# Editing a nanobody against a Sphingomonas toxin

The starting design is a 116-residue nanobody, modelled against the strands and neighbouring helices of a RelE/ParE family toxin from a Sphingomonas type II toxin-antitoxin system.

Target sequence: MAEVVWVGAATDQLVAIAAYIRQFNPKAADETAAKLRSLANSLSTLPRRGRPATADTRELTSVRPYIIRYRVSADGELVIILSVRHSRRRAS

Starting nanobody: QVQLQESGGGLVQAGGSLRLSCVASGRGANTDKAVWFRQAPGKERKFVAAIYKTSTIYAESVKGRFTISRDNAKNTVHLQMNSLKPEDTAVYYCHSSNTATFANYWGKGTQVTVSS

Folding the sequences together gives this model.
Amino acid sequence: MAEVVWVGAATDQLVAIAAYIRQFNPKAADETAAKLRSLANSLSTLPRRGRPATADTRELTSVRPYIIRYRVSADGELVIILSVRHSRRRAS
Amino acid sequence: QVQLQESGGGLVQAGGSLRLSCVASGRGANTDKAVWFRQAPGKERKFVAAIYKTSTIYAESVKGRFTISRDNAKNTVHLQMNSLKPEDTAVYYCHSSNTATFANYWGKGTQVTVSS
Repeated sequence: MAEVVWVGAATDQLVAIAAYIRQFNPKAADETAAKLRSLANSLSTLPRRGRPATADTRELTSVRPYIIRYRVSADGELVIILSVRHSRRRAS
Repeated sequence: QVQLQESGGGLVQAGGSLRLSCVASGRGANTDKAVWFRQAPGKERKFVAAIYKTSTIYAESVKGRFTISRDNAKNTVHLQMNSLKPEDTAVYYCHSSNTATFANYWGKGTQVTVSS
């Protein structure tokens, strides 16, 4: 099983997403944060299942409207979660 | 608690090499996993390389030229940068995080300037 590592930018983005939603719906904020965290951490198995994206990255898009971008090591033993963003934000 | 300090930056001609170091210190410091980022003027920080145990990931732009490694005895992570290009000019940051606490640790950065 692969080790899933969150970089600081990705954790900050998840926290910011949750904080924004919490202003309107605290229950939805907790649910969305939990879904995103669980989705990314599920990459410990079948880590190459995300759709290919630019610069040798992959994306998970099943928790709309959010996009999780990540990289996988060649041996499949390391996954780096690079960002969690809203689909309407500029992709970087 | 955790403090990261980068070193080894400088001015080098294109085609040259540099070896960056990142020393981790403080309570809970370790180098089991580490990430290098870089930031060119006016740009966002971009991923360069990551290491966990023996597994590594490289950005495509540096693959084959850069090598990340760690020296656990010294709580140090290295980035060996070969065949440097002007496009590699940036401030290089060492990053570590604790997934359980969501704590993020960044070094102050070390400047790398590659002249043509």

Numbering is sequential along each chain and follows no antibody scheme. The nanobody's CDR2 lies across the target's strands, with Y52 against target E3 and L78, and I57 against target R71, V72, S73, L78 and I80. Binder K33 and F37 cover target V5 and V7, respectively. In CDR3, H95 and S97 hydrogen-bond to the target's backbone, F102 rests against target helix residues T11, L14 and R37, and N104 hydrogen-bonds to target D12.

All structures and verdicts on binding here are computed, not measured. Each round edits the incumbent, the best design so far.

## Round 1: A34->L and I57->L

Q: What are A34->L and I57->L likely to do to binding?

A: Likely diminish it, so the starting design stays. A34 in CDR1 has no stable contact, whereas I57 lies against the target patch around R71 and I80. The variant cannot be placed reliably on the target, so there are no new contacts to explain the loss, and neither edit can be singled out.

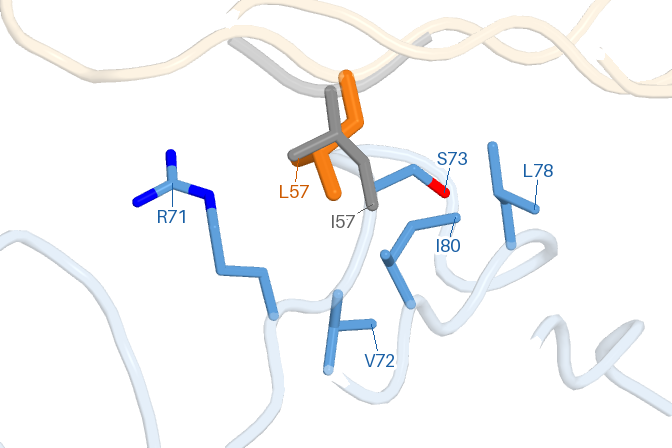
I57->L beside target R71, V72, S73, L78 and I80, with the old side chain gray, the new one orange and target residues blue. The close-ups each come from a single predicted structure, whose polar contacts are dashed; the text goes by what most predictions agree on, which may be fewer bonds.

## Round 2: T99->F

Q: Should I worry that T99->F might hurt binding?

A: No, it is predicted to enhance binding, and it is kept. Threonine at this CDR3 position only grazes target W6. Phenylalanine lies against both W6 and target R37, although binder F102 loses target L14. The larger ring plausibly buries more surface against the tryptophan and the arginine's long side chain.

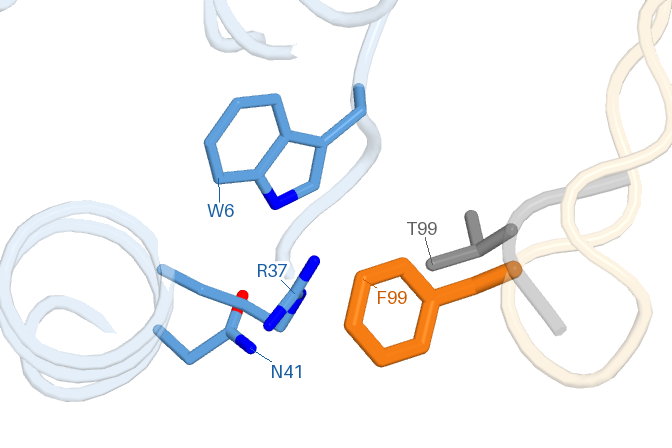
T99->F with target W6, R37 and N41.

## Round 3: K53->R

Q: Good or bad for binding: K53->R?

A: Neither, by prediction, and the incumbent stays. The edit preserves a positive charge in CDR2, and neither side chain holds a lasting contact with the target in this design.

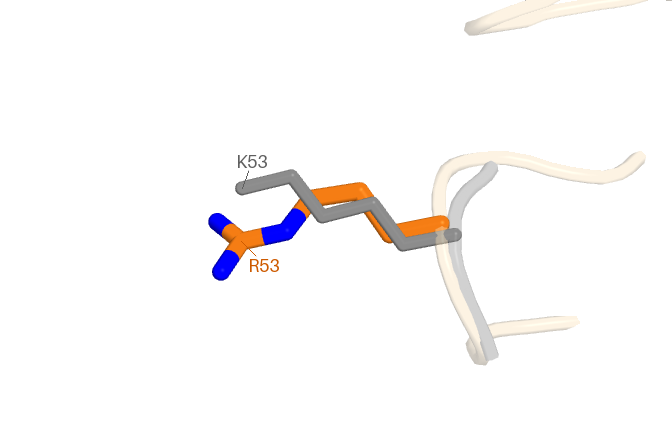
K53->R, with no target residue near enough to draw.

## Round 4: I57->D and F99->N

Q: Are I57->D and F99->N likely to be harmful to binding?

A: No, together they are likely beneficial, and both carry forward. D57 gives up much of isoleucine's broad contact, but stays against target S73 and forms a salt bridge with target R71. The backbone of binder Y58 also gains a hydrogen bond to that arginine.

N99 loses the ring's contacts with target W6 and R37. Also gone are the salt bridges from binder K33 and K63 to target E3 and D56, and binder S55's hydrogen bond to target D75. The new pairing with R71 may outweigh these losses, though this round cannot separate the edits.

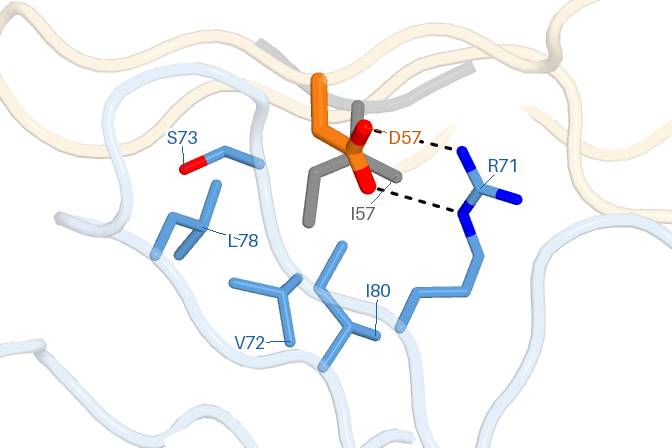
I57->D with target R71, V72, S73, L78 and I80.

## Round 5: S55->Y

Q: What does S55->Y do to binding?

A: It weakens predicted binding and is dropped. Serine in CDR2 only skims target D75, E77 and L78, while tyrosine presses against target E3, E77 and L78. Elsewhere, binder A50 loses target I80 and binder H95 loses target V7. Accommodating the bulky ring may shift the nanobody away from useful hydrophobic contacts.

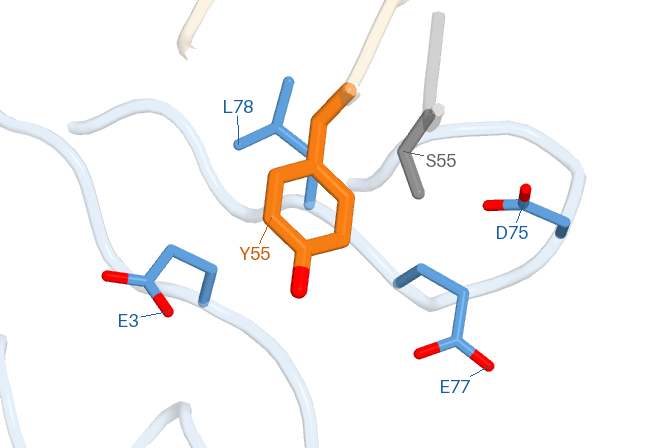
S55->Y with target E3, D75, E77 and L78.

## Round 6: F102->V

Q: If the F102->V variant were built, would it beat the incumbent?

A: Probably not; it is predicted to fall far short, so F102 stays. The ring rests against target T11 and R37, whereas valine finds no stable contact. Both side chains are hydrophobic, which suggests that this position also needs enough length to reach the helices.

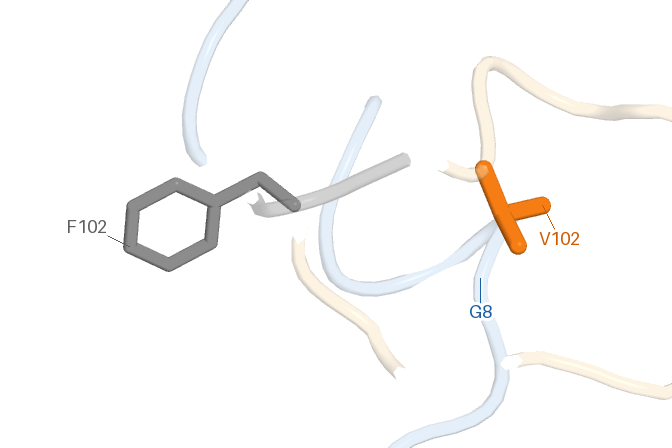
F102->V with target G8, the old binder superimposed on the new pose.

## Round 7: Y52->H and S97->Y

Q: What are Y52->H and S97->Y likely to do to binding?

A: Likely diminish it, and neither is kept. H52 retains tyrosine's contact with target E3 and adds target L78. Y97 loses serine's light touch on target W6, and binder A50 parts from target I80. A large ring may fit poorly where serine approaches the target's backbone, but either edit could be responsible.

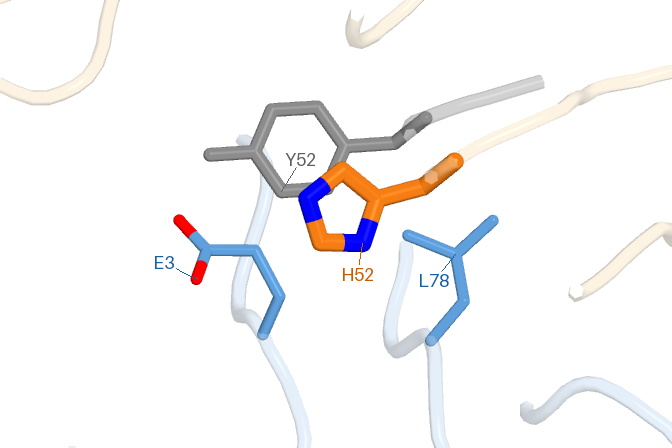
Y52->H with target E3 and L78.

## Round 8: T56->V

Q: Should I worry that T56->V might hurt binding?

A: No, it seems to leave predicted binding alone, and the incumbent keeps T56. Both residues merely brush target S73 and L78. Exchanging a hydroxyl for a methyl preserves the shape and probably matters little at so peripheral a contact.

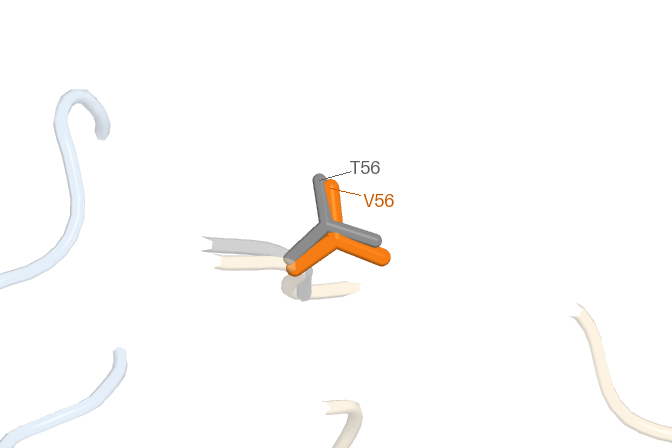
T56->V, with no target residue near enough to draw.

## Round 9: Y52->H, Y58->S and N104->S

Q: Good or bad for binding: Y52->H, Y58->S and N104->S?

A: Bad, by prediction, so all are dropped. H52 again meets target E3 and adds L78. S58 preserves the hydrogen bond to target R71, which uses the binder's backbone. The shorter S104 only grazes target G8, where asparagine sits snugly. That loosening may contribute, as may the histidine shared with round 7, but no edit is tested alone.

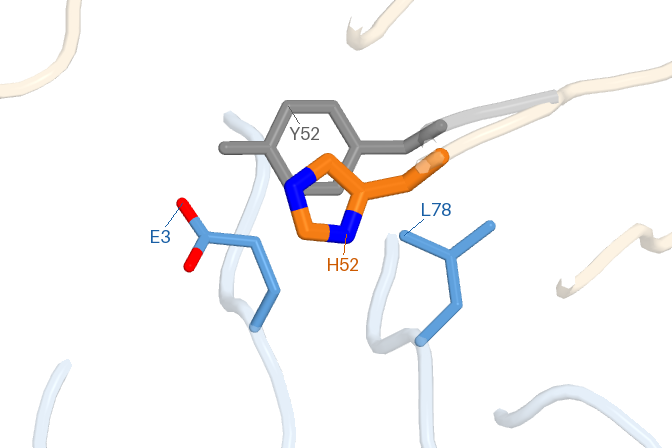
Y52->H in this variant, with target E3 and L78.

## Round 10: V35->F

Q: Is V35->F likely to be harmful to binding?

A: No, it is likely beneficial, and it joins the incumbent. Valine in CDR1 scarcely reaches target V7, while phenylalanine covers both V5 and V7, plausibly filling a gap over this hydrophobic surface. Binder H95 loses its contact with V7, but binder K53 gains a salt bridge with target E3, and binder D57 now meets target I80.

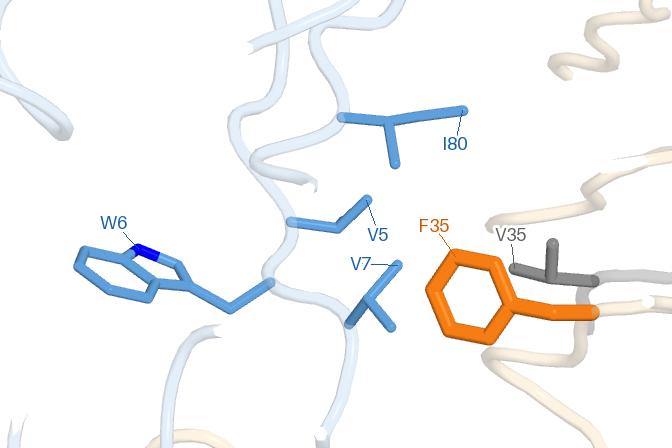
V35->F with target V5, W6, V7 and I80.

## Round 11: N104->Q

Q: What does N104->Q do to binding?

A: Nothing notable; predicted binding holds steady, and N104 stays. Either amide sits against target G8 and hydrogen-bonds to target D12, so the site appears to tolerate the extra methylene without profiting from it.

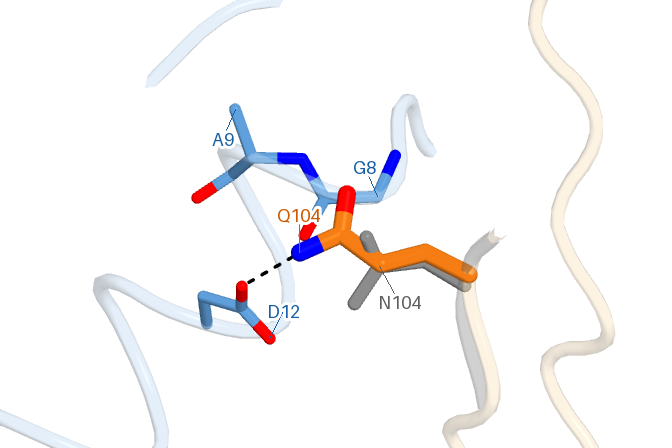
N104->Q with target G8, A9 and D12.

## Round 12: N99->F

Q: If the N99->F variant were built, would it beat the incumbent?

A: Most likely, yes, and it becomes the incumbent. By now N99 contacts target W6, but phenylalanine extends to target T11, L14 and R37 as well, apparently filling the space between strand and helices. This suggests that round 4's gain comes from D57, despite the removal of this ring.

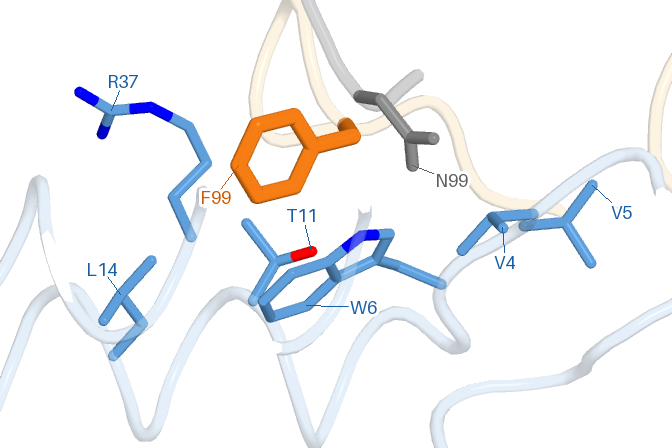
N99->F with target V4, V5, W6, T11, L14 and R37.

## Round 13: F99->D

Q: What is F99->D likely to do to binding?

A: Likely diminish it, so F99 stays. Aspartate only brushes target W6 and T11 and loses L14 and R37, forming no salt bridge with that arginine. Binder K33 gains a hydrogen bond to the backbone of target W6, while binder A50 loses target I80. A short, charged side chain seems a poor substitute for the ring's nonpolar surface.

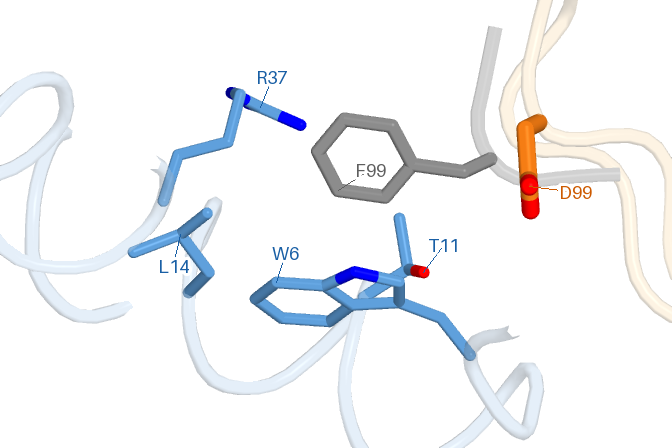
F99->D with target W6, T11, L14 and R37.

## Round 14: Y58->W and S97->D

Q: Should I worry that Y58->W and S97->D might hurt binding?

A: Yes, binding is predicted to worsen greatly, and both are dropped. W58 keeps the backbone hydrogen bond to target R71. S97 in the incumbent hydrogen-bonds to the backbone of target W6 and touches V7, whereas D97 only skims W6.

Binder K33 gains a hydrogen bond to that backbone and binder F47 reaches target L82, but binder A50, K53 and F99 lose close contact with target I80, E3 and L14, respectively. Burying a charge at position 97 may unsettle the interface, although the bulkier tryptophan could share the blame.

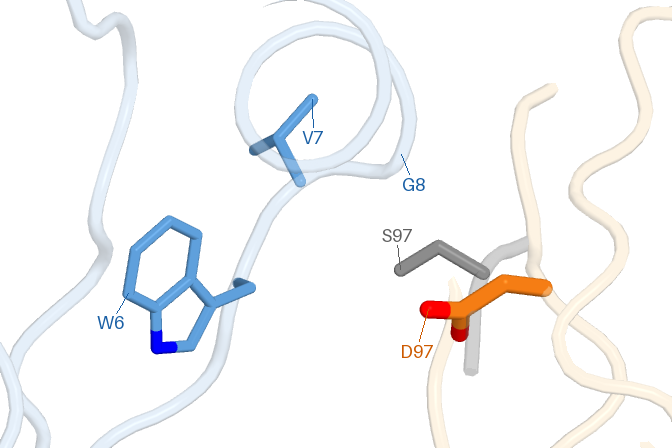
S97->D with target W6, V7 and G8.

## Round 15: D57->L

Q: Good or bad for binding: D57->L?

A: Very bad, by prediction, so D57 stays. Leucine lies against target R71, V72 and S73 but cannot replace aspartate's salt bridge to R71. Binder Y58's backbone hydrogen bond to the arginine disappears too, and binder F47 and K53 lose close contact with target I80 and E3. This lone edit supports the inference that charge pairing matters more here than hydrophobic coverage.

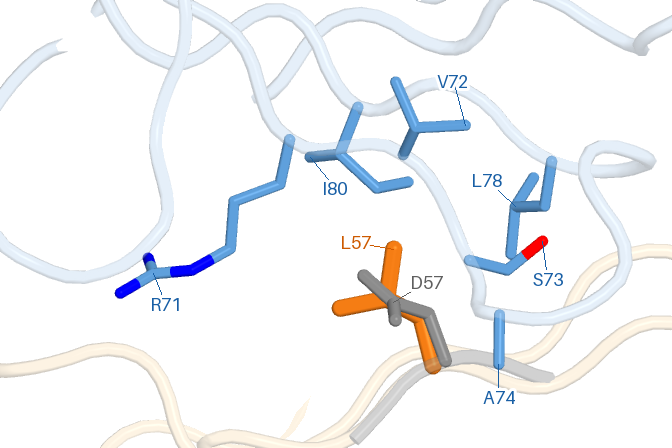
D57->L with target R71, V72, S73, A74, L78 and I80.

## Round 16: F99->Y and F102->P

Q: Are F99->Y and F102->P likely to be harmful to binding?

A: Yes, likely very harmful, and neither is kept. Y99 loses target W6, T11, L14 and R37 and only grazes V5. P102 keeps target V15 but loses T11, and binder A50 loses target I80. The added hydroxyl may not fit, or proline may reshape CDR3; the paired edits leave this unresolved.

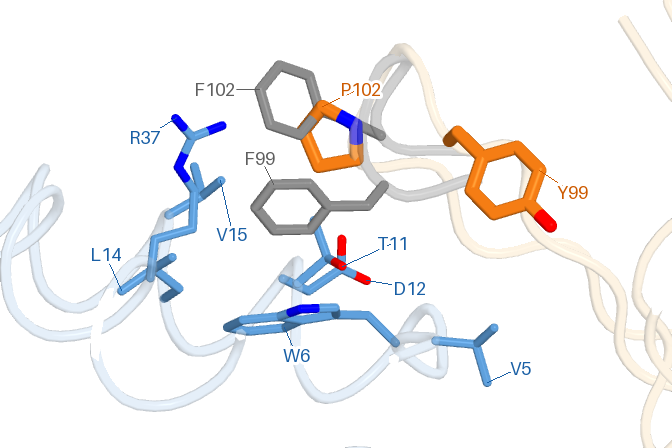
F99->Y and F102->P with target V5, W6, T11, D12, L14, V15 and R37.

## Round 17: Y52->N, Y58->F and F102->Y

Q: If the variant with Y52->N, Y58->F and F102->Y were built, would it beat the incumbent?

A: Most likely, yes, and all three carry forward. Y52 lies against target E3, V5 and L78; asparagine gives up V5, keeps L78 and hydrogen-bonds to E3. F58 preserves the backbone bond to target R71, and Y102 preserves the contacts with target T11 and V15.

Binder K33 replaces K53 as the salt-bridge partner of target E3, binder S55 regains its hydrogen bond to target D75, and binder A50 loses target I80. Better polar pairing with these acidic residues may explain the gain, but no single edit can take the credit.

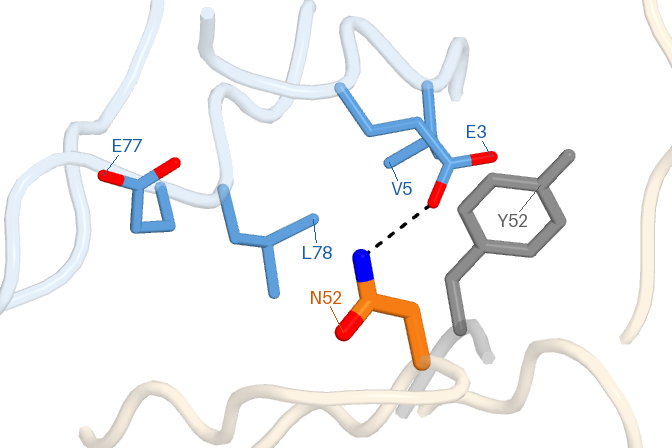
Y52->N with target E3, V5, E77 and L78.

## The resulting design

The overall best is the round 17 design, predicted to bind far better than the start, with a confidently modelled interface. It carries V35->F, Y52->N, I57->D, Y58->F, T99->F and F102->Y.

Final nanobody: QVQLQESGGGLVQAGGSLRLSCVASGRGANTDKAFWFRQAPGKERKFVAAINKTSTDFAESVKGRFTISRDNAKNTVHLQMNSLKPEDTAVYYCHSSNFATYANYWGKGTQVTVSS

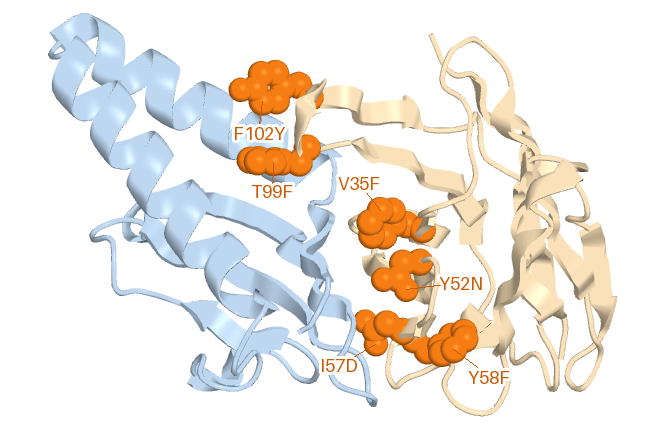
The final complex, with the target pale blue, the binder pale orange and side chains that differ from the start as orange spheres.

## What this target wants from a binder

The predictions favor aromatic rings on the target's nonpolar surfaces: binder F35 over target V5, V7 and I80, binder F99 among target W6, T11, L14 and R37, and phenylalanine or tyrosine at binder position 102 against target T11 and V15. Framework residues F37 and F47 extend that coverage.

At the target's charged residues, they favor polar partners. The clearest case is binder D57 with target R71, supported by the backbone of binder position 58. In the final model, binder K33 and N52 engage target E3, and a small S55 bonds to target D75. Either asparagine or glutamine at binder position 104 suits target D12, while binder H95 and S97 hold the target's backbone.

On the binder, the predictions disfavor leucine at 57, tyrosine at 55, aspartate at 99 and valine at 102. Histidine at 52, tyrosine or aspartate at 97, tyrosine at 99 and proline at 102 also warrant caution, though each is seen only alongside other edits.